# Edits to a minibinder against a Paenibacillus DinB family protein

The surface covered by the binder on its target, a DinB family protein from Paenibacillus, comprised a histidine-rich helix, a neighbouring patch of tryptophans and a loop carrying lysine and arginine. All structures and outcomes described here were predicted by computation, and none was measured in an experiment.

Target sequence: MSKVLKRFEDFIENVNLINDEILDKSIGAWSVRDVISHLTNWDRYSLDVMVPLMEDGARLPEWVDHDKHNQIAVKKAAEYVNADSLKQDFRDTRLELVKALMNLNPELRFTIGKGKRTYSIDSYTKIFVHHDEHHMKQIQEIM

Starting binder, 65 residues: QPSKAYLEEFLEFYKFFVNLDGDDDDGKDKDKGGEEEELEELMKKMDPDDLEAVQFLFKAFFPVQ

Modelled complex:
Amino acid sequence: MSKVLKRFEDFIENVNLINDEILDKSIGAWSVRDVISHLTNWDRYSLDVMVPLMEDGARLPEWVDHDKHNQIAVKKAAEYVNADSLKQDFRDTRLELVKALMNLNPELRFTIGKGKRTYSIDSYTKIFVHHDEHHMKQIQEIM
Amino acid sequence: QPSKAYLEEFLEFYKFFVNLDGDDDDGKDKDKGGEEEELEELMKKMDPDDLEAVQFLFKAFFPVQ
Repeated sequence: MSKVLKRFEDFIENVNLINDEILDKSIGAWSVRDVISHLTNWDRYSLDVMVPLMEDGARLPEWVDHDKHNQIAVKKAAEYVNADSLKQDFRDTRLELVKALMNLNPELRFTIGKGKRTYSIDSYTKIFVHHDEHHMKQIQEIM
Repeated sequence: QPSKAYLEEFLEFYKFFVNLDGDDDDGKDKDKGGEEEELEELMKKMDPDDLEAVQFLFKAFFPVQ
């Protein structure tokens, strides 16, 4: 397991440690609950759409419409029966994604959409590690 | 016109994205007085399609509201 993938997996514990009492607190227009659902929804997108197409030299699909994708995450946030189910869905999705990424050839390279930047599994994963840490900073500021 | 805070966040994300293959050492303070000029110079260097991807990711990952 690369350092990046380990860091990506280890974030599960950071989410687990978020106090249930703050899940309905606001970060701008979103609650903490919405943020966790948002992270899960992007992990689900990676797992269902991008990872299955990762092969050496592949051109993966363009990134989805961010507004529509994020609105789905906010709707889904309201559908979890409790904090445990919200956190469990994040954990299960993240573990499945990390497992899928680990099963790929670590030397493959790909492009995304019309862009010319080449990605590795690690550079793709770093985008989401950075994203995780950005949102954790927001959450920590309101705890 | 975008706020100074928005431009600062975008610049930090852009610098992170350009250095995806580099070390994990990032997040240091930058010269705040030159941020708009630095952004314009960086955006000139990037392929337009790659820049479009950065802008989509920024909006997707960092919803401002």

Binder helix 1 and the loop after it lay against target R117 and the helical stretch from S123 to H130. Binder helix 3 ran from the target's basic loop (K114 to R117), past W63 and H66, to W42 and H131. Each mutant was made from, and compared with, the best design so far, called the parent sequence. Edited positions always belong to the binder.

Mutant 1. F16Y/L20D/G22Y changed three residues that met target K126. F16 also lay against target I127 and H130, and L20 against R117, S123 and I127. The mutant ranked lower. Y16 lost target I127, Y22 only grazed K126, and D20 kept just S123, to which it hydrogen-bonded. Aspartate was probably a poor substitute for leucine's broad nonpolar contact, although its effect was not isolated.

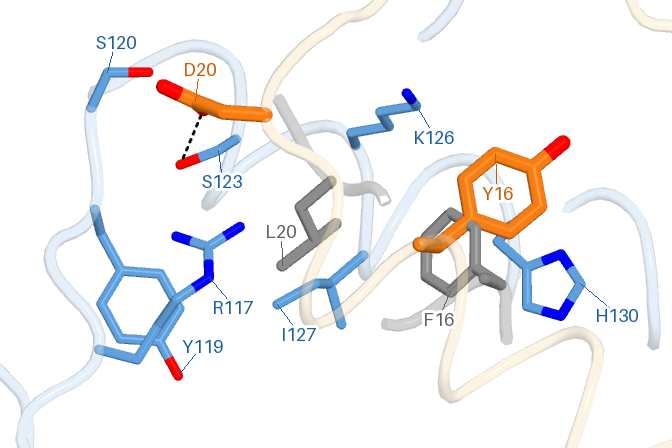
L20D and F16Y are shown near target S123, K126, I127 and H130, with old side chains gray, new ones orange and target residues blue. The close-ups each come from a single predicted structure, whose polar contacts are dashed; only those that persist from model to model count as bonds in the text.

Mutant 2. In F13N/L20V/A60H, the edit at L20 was joined by edits to F13, which rested on target H130, and A60, which sat against target W42 and H66. The predicted effect was strongly negative. No reliable binding pose emerged, so new contacts could not be assigned. Reduced hydrophobic surface and crowding at position 60 were both plausible causes.

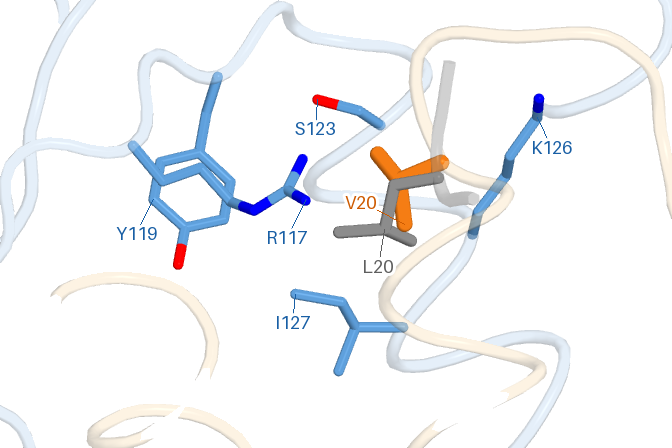
L20V is overlaid on the parent's pose beside target R117, S123, K126 and I127.

Mutant 3. G22M/F61M/F62L replaced a glycine whose backbone bonded to target K126, and two phenylalanines: F61, among target W42, I127, F128 and H131, and F62, on H134. The ranking was essentially unchanged, and the parent sequence stayed. M22 and L62 preserved their predecessors' contacts, while M61 packed only against target H131. Neither aromatic ring appeared indispensable.

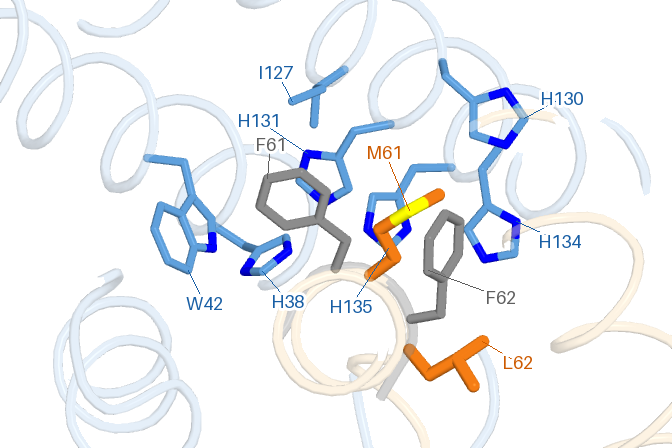
F61M and F62L appear with target W42, I127, H131 and H134.

Mutant 4. F17M/A53Q/K59I altered F17, which lay on target R117 and Y119, A53, which skimmed target W63, and K59, which leaned on target H66. This mutant ranked higher and became the parent sequence. M17 kept a backbone hydrogen bond to target R117 but packed against I127, and I59 stayed on H66. Q53 contacted target W63 and hydrogen-bonded to E62 and the I112 backbone. Glutamine's reach may have helped, but no edit could be credited alone.

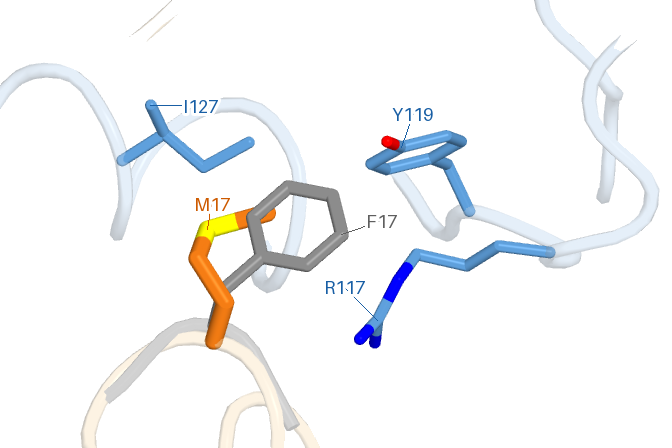
F17M is shown beside target R117, Y119 and I127.

Mutant 5. K30V/E52K/I59V involved K30, which had no stable contact, E52, which brushed target K114, and I59, on target H66. By the score it was about level with the parent sequence, which was retained. V59 still reached target H66, and the other two made no lasting contact, suggesting that a smaller side chain sufficed at 59.

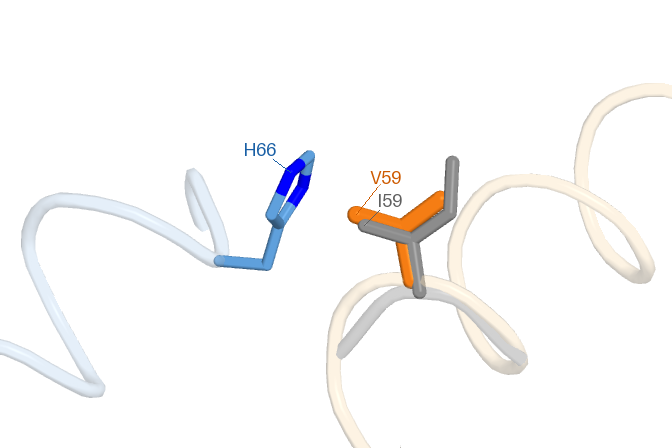
I59V is shown next to target H66.

Mutant 6. P2F/F62Y/V64P changed F62, on target H134, and two residues near the binder's ends that lacked persistent contacts. The combination was expected to help and was carried forward. Y62 touched target H131 as well as H134, while F2 and P64 remained unengaged. The gain could have come from the wider contact or from proline stiffening the tail.

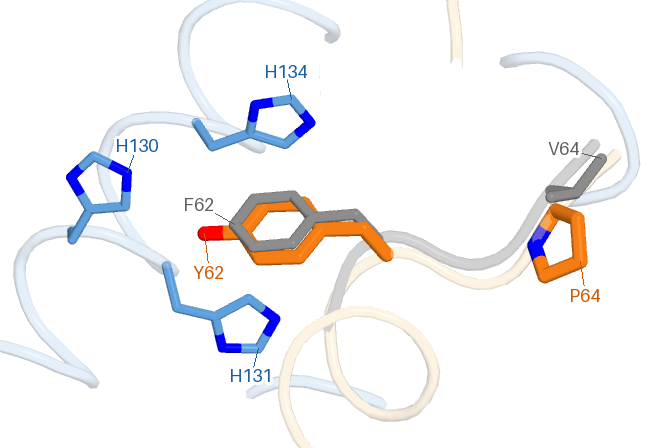
F62Y and V64P appear with target H130, H131 and H134.

Mutant 7. D21Q/F61I replaced D21, marginally in contact with target S123 and K126, and F61, at the site around target W42. The result was inferior by the score. Q21 hydrogen-bonded to target T118 and S123, but I61 lost I127 and F128, and binder L20 lost its contact with target R117 and its bond to K126. Since methionine had been tolerated at 61 with less packing, isoleucine's branched shape or a disturbance around L20 seemed likelier causes than the packing lost at 61.

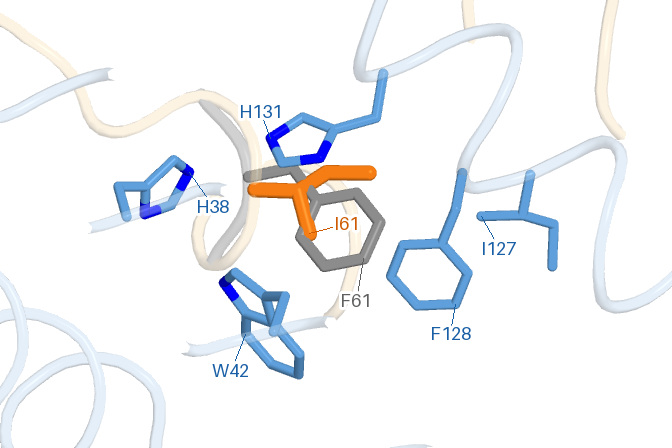
F61I is shown among target H38, W42, I127, F128 and H131.

Mutant 8. F16S/L20N exchanged two residues that both covered target K126 and I127, with L20 also spanning R117, Y119 and S123. It ranked far lower. S16 retained only target H130, and N20 traded its packing for hydrogen bonds to R117 and the T118 backbone. These bonds apparently could not replace the burial of nonpolar surface.

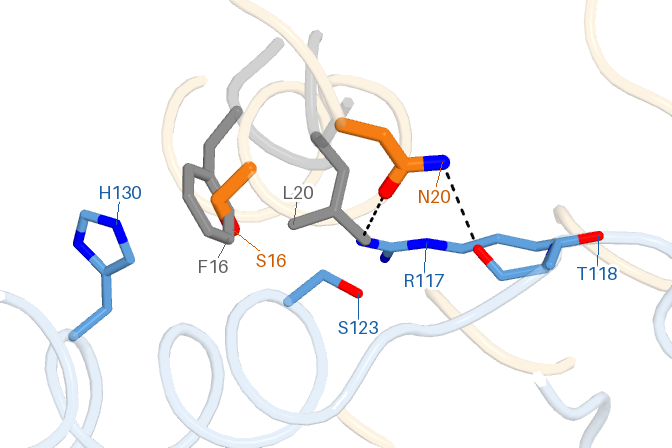
L20N and F16S appear near target R117, T118, S123 and H130, with the parent overlaid on the mutant's pose.

Mutant 9. F16S/L20E/D49L edited the same pair along with D49, which touched target K114 and formed a salt bridge with K116. The edits were expected to hurt substantially. S16 again held only target H130, E20 scarcely reached T118, and L49 kept K114 without the salt bridge. Hydrophobic and charge complementarity probably suffered together.

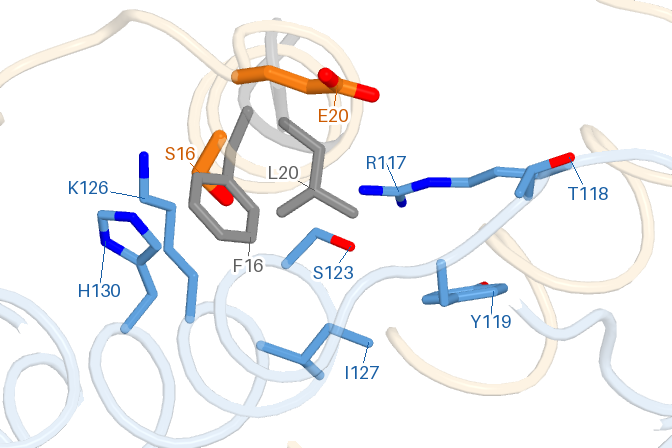
L20E and F16S are shown with target T118, K126, I127 and H130.

Mutant 10. Before D50N/F56Q/Y62R, D50 nestled against target G115 to R117, hydrogen-bonding to the K116 and R117 backbone. F56 covered target W63, V64 and H66, and Y62 met H131 and H134. The predicted effect was large and negative, and the binder could not be placed with confidence. Removing an acid and adding arginine may have suited this basic surface poorly, as may the loss of two rings.

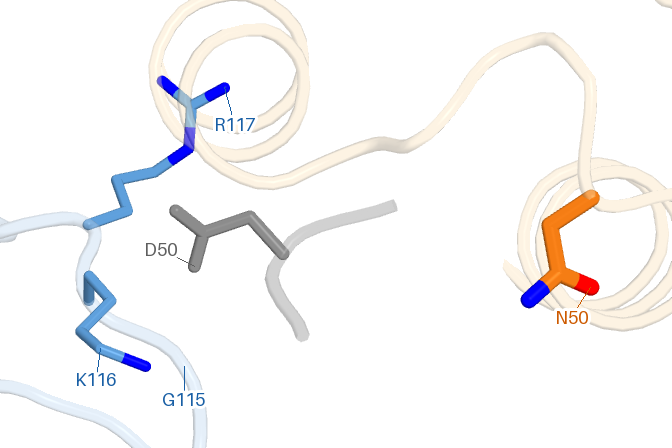
D50N is overlaid on the parent's pose beside target G115, K116 and R117.

Mutant 11. D50E/A60Q/P63L changed D50 at the basic loop, A60 against target W42 and H66, and P63 on target W30. The mutant was markedly inferior by the score. E50 formed a salt bridge with target R117 but gave up the backbone bonds, Q60 hydrogen-bonded to target V64 and H66, and L63 left W30. Binder D49 also lost its salt bridge. The longer side chains may have displaced helix 3 from a close fit.

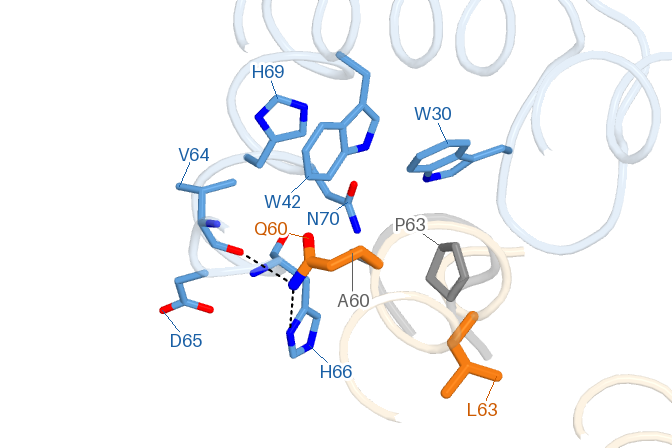
A60Q and P63L appear with target W30, W42, V64, H66 and N70.

Mutant 12. Q53R/A60L replaced Q53, bonded to the target I112 backbone, and A60, whose own backbone bonded to target N70. It ranked lower. Both bonds disappeared, although R53 paired with target E62 and L60 added W63. Binder D47, D49 and D50 each lost a contact with the basic loop, again consistent with extra bulk shifting helix 3.

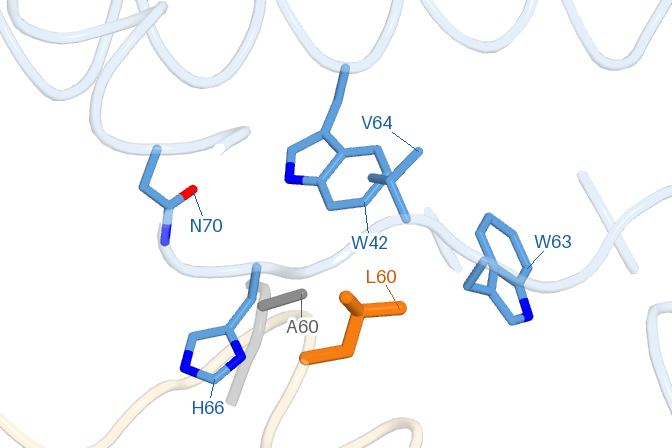
A60L is shown among target W42, W63, H66 and N70.

Mutant 13. M17L/L20I/D24Q altered M17, on target I127, the broadly packed L20, and D24, which grazed target R7. The mutant ranked far below the parent sequence. L17 kept methionine's contacts and Q24 had no stable partner, while I20 held target S123 and K126 but lost R117, Y119 and I127. This suggested that shape mattered at position 20 as well as hydrophobicity.

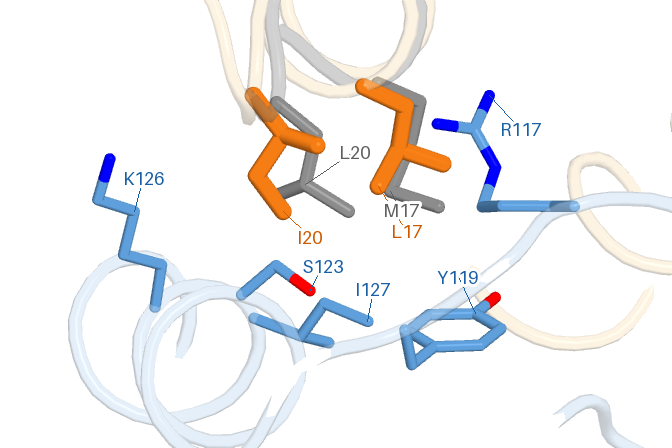
L20I and M17L appear beside target R117, Y119, S123, K126 and I127.

Mutant 14. D50F/F56M/L57E lay wholly in helix 3, where D50 held the basic loop and both F56 and L57 touched target W63. A strongly negative effect was predicted. F50 only brushed target R117, M56 disengaged, and E57 stayed on W63 with a new hydrogen bond. Binder D49 also lost target K114 and K116. A phenyl ring cannot accept aspartate's hydrogen bonds, which probably contributed.

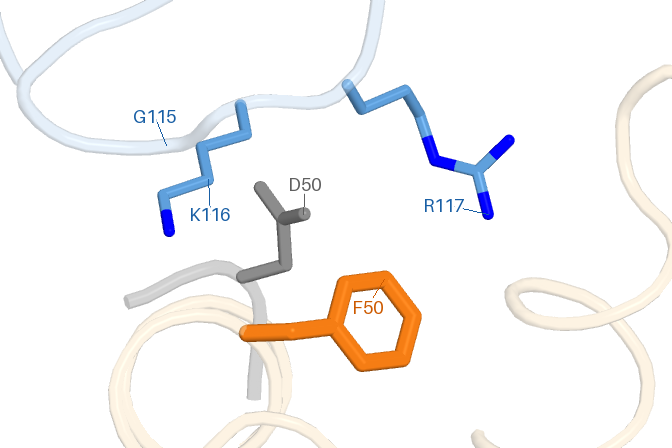
D50F is shown with target G115, K116 and R117.

Mutant 15. F16M/D47S/F61L changed the two phenylalanines touching target I127, together with D47, which formed a salt bridge with target K116. The predicted effect was neutral, and the edits were not kept. M16 held target I127 and H130, L61 held W42, F128 and H131, and S47 nearly lost K116. Other large nonpolar residues seemed adequate at 16 and 61, and this salt bridge seemed dispensable.

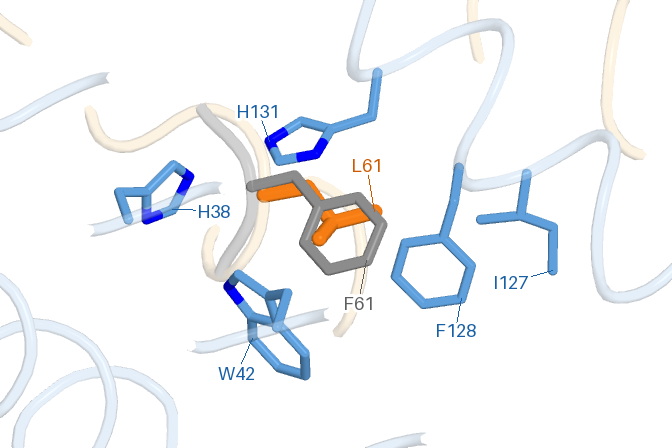
F61L appears among target H38, W42, I127, F128 and H131.

Mutant 16. M17R/V18W/I59K replaced M17, on target I127, V18, at the edge of target R117, and I59, on target H66. The set was expected to hurt severely, and no dependable pose was obtained. Lysine at 59 had been accommodated in the starting binder, so likelier causes were a positive charge beside target R117 or the bulk of tryptophan at 18.

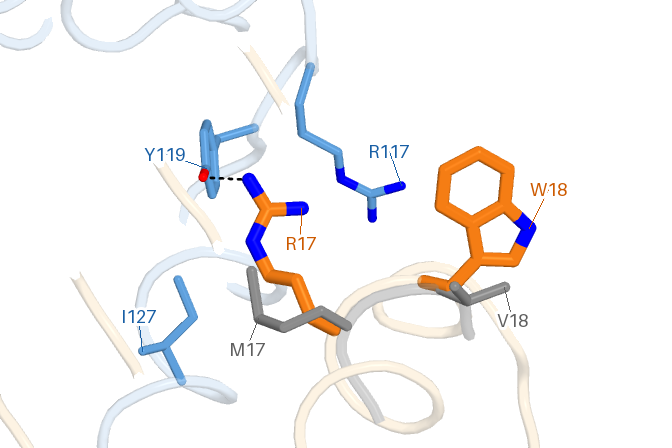
M17R and V18W are shown near target R117, Y119 and I127.

Mutant 17. L51A/Y62F shortened L51, which had no consistent target contact, and removed the hydroxyl from Y62, on target H131 and H134. The mutant was superior by the score and became the parent sequence. F62 additionally reached target H135, binder Q53 packed against target W63, and binder D47 lost its salt bridge. A51 stayed off the interface, but an indirect contribution from this helix-favoring residue could not be excluded.

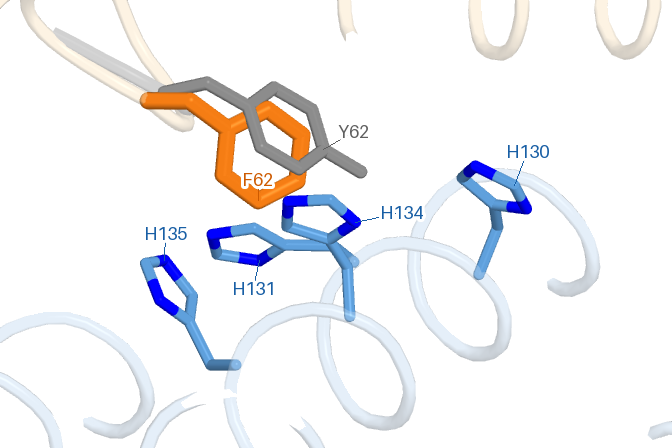
Y62F appears with target H130, H131, H134 and H135.

Mutant 18. E9K/M46A/L57H changed E9, on target H134, M46, faintly touching target R117, and L57, on target W63. It ranked much lower. K9 largely withdrew from target H134, A46 made no stable contact, and H57 remained on W63 and hydrogen-bonded to it. As in mutant 14, a polar residue at 57 may have suited the tryptophan surface poorly, though other edits accompanied it both times.

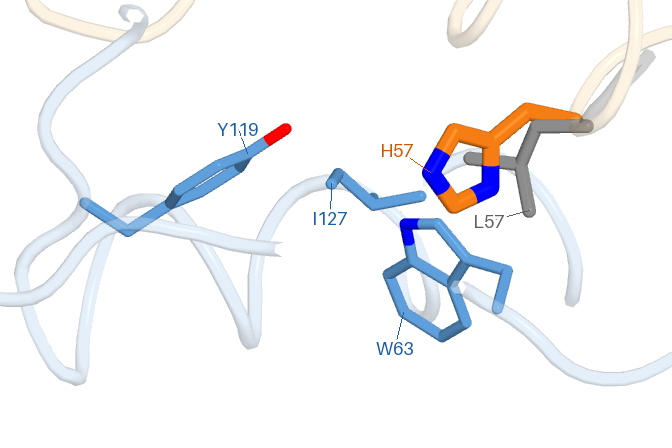
L57H is shown beside target W63, Y119 and I127.

Mutant 19. F16I/D47S/F62Y altered F16, on target K126, I127 and H130, D47, on target K116, and F62, on the target's histidines. The predicted effect was negative. S47 and Y62 preserved the existing contacts, whereas I16 kept only target H130, which binder F13 lost. Because the other two edits had been tolerated earlier, isoleucine's shorter reach was the likeliest cause.

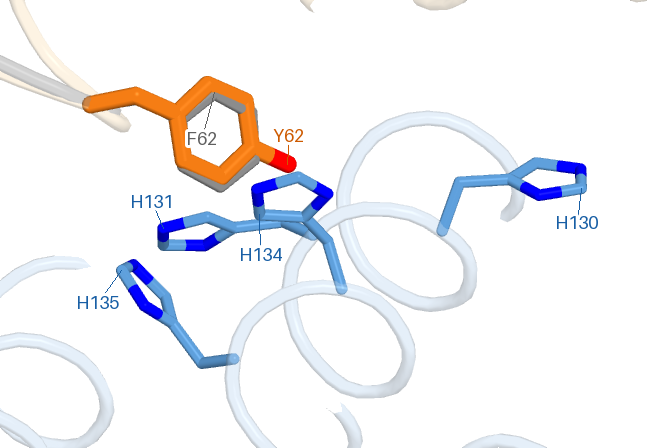
F62Y appears with target H130, H131, H134 and H135.

The best design overall was mutant 17, which carried P2F/F17M/L51A/A53Q/K59I/V64P relative to the start. It ranked far higher than the starting binder, and its interface was predicted with confidence.

Final binder: QFSKAYLEEFLEFYKFMVNLDGDDDDGKDKDKGGEEEELEELMKKMDPDDAEQVQFLFIAFFPPQ

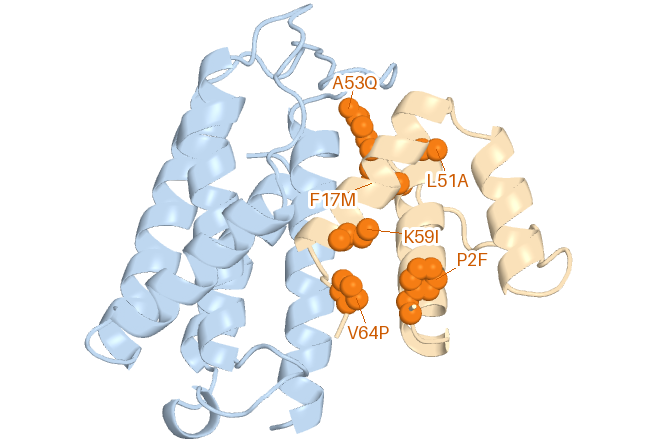
The final complex is shown with the target pale blue, the binder pale orange and side chains that differ from the start as orange spheres.

Because edits always came in groups, the preferences at single positions remained inferences. Around target K126 and I127, the predictions favored leucine at binder position 20 and a long or aromatic nonpolar residue, phenylalanine or methionine, at 16. Every mutant that replaced L20 ranked lower, even with isoleucine. At the target's basic loop they favored aspartate at binder position 50, bonded to the backbone and supported by the salt bridge from binder D49, while the charge at 47 appeared optional.

Across the target's tryptophans and histidines, the predictions favored binder F56 and L57, a small alanine at 60, phenylalanine, leucine or methionine at 61, and a large hydrophobic residue at 62. Binder M17, Q53 and I59 were favored as a set. The predictions disfavored mutants with polar residues at 20 or 57, serine or isoleucine at 16, arginine at 17, any tested replacement of D50, or added bulk at 60. New hydrogen bonds and salt bridges did not generally compensate for losing the close fit at these positions.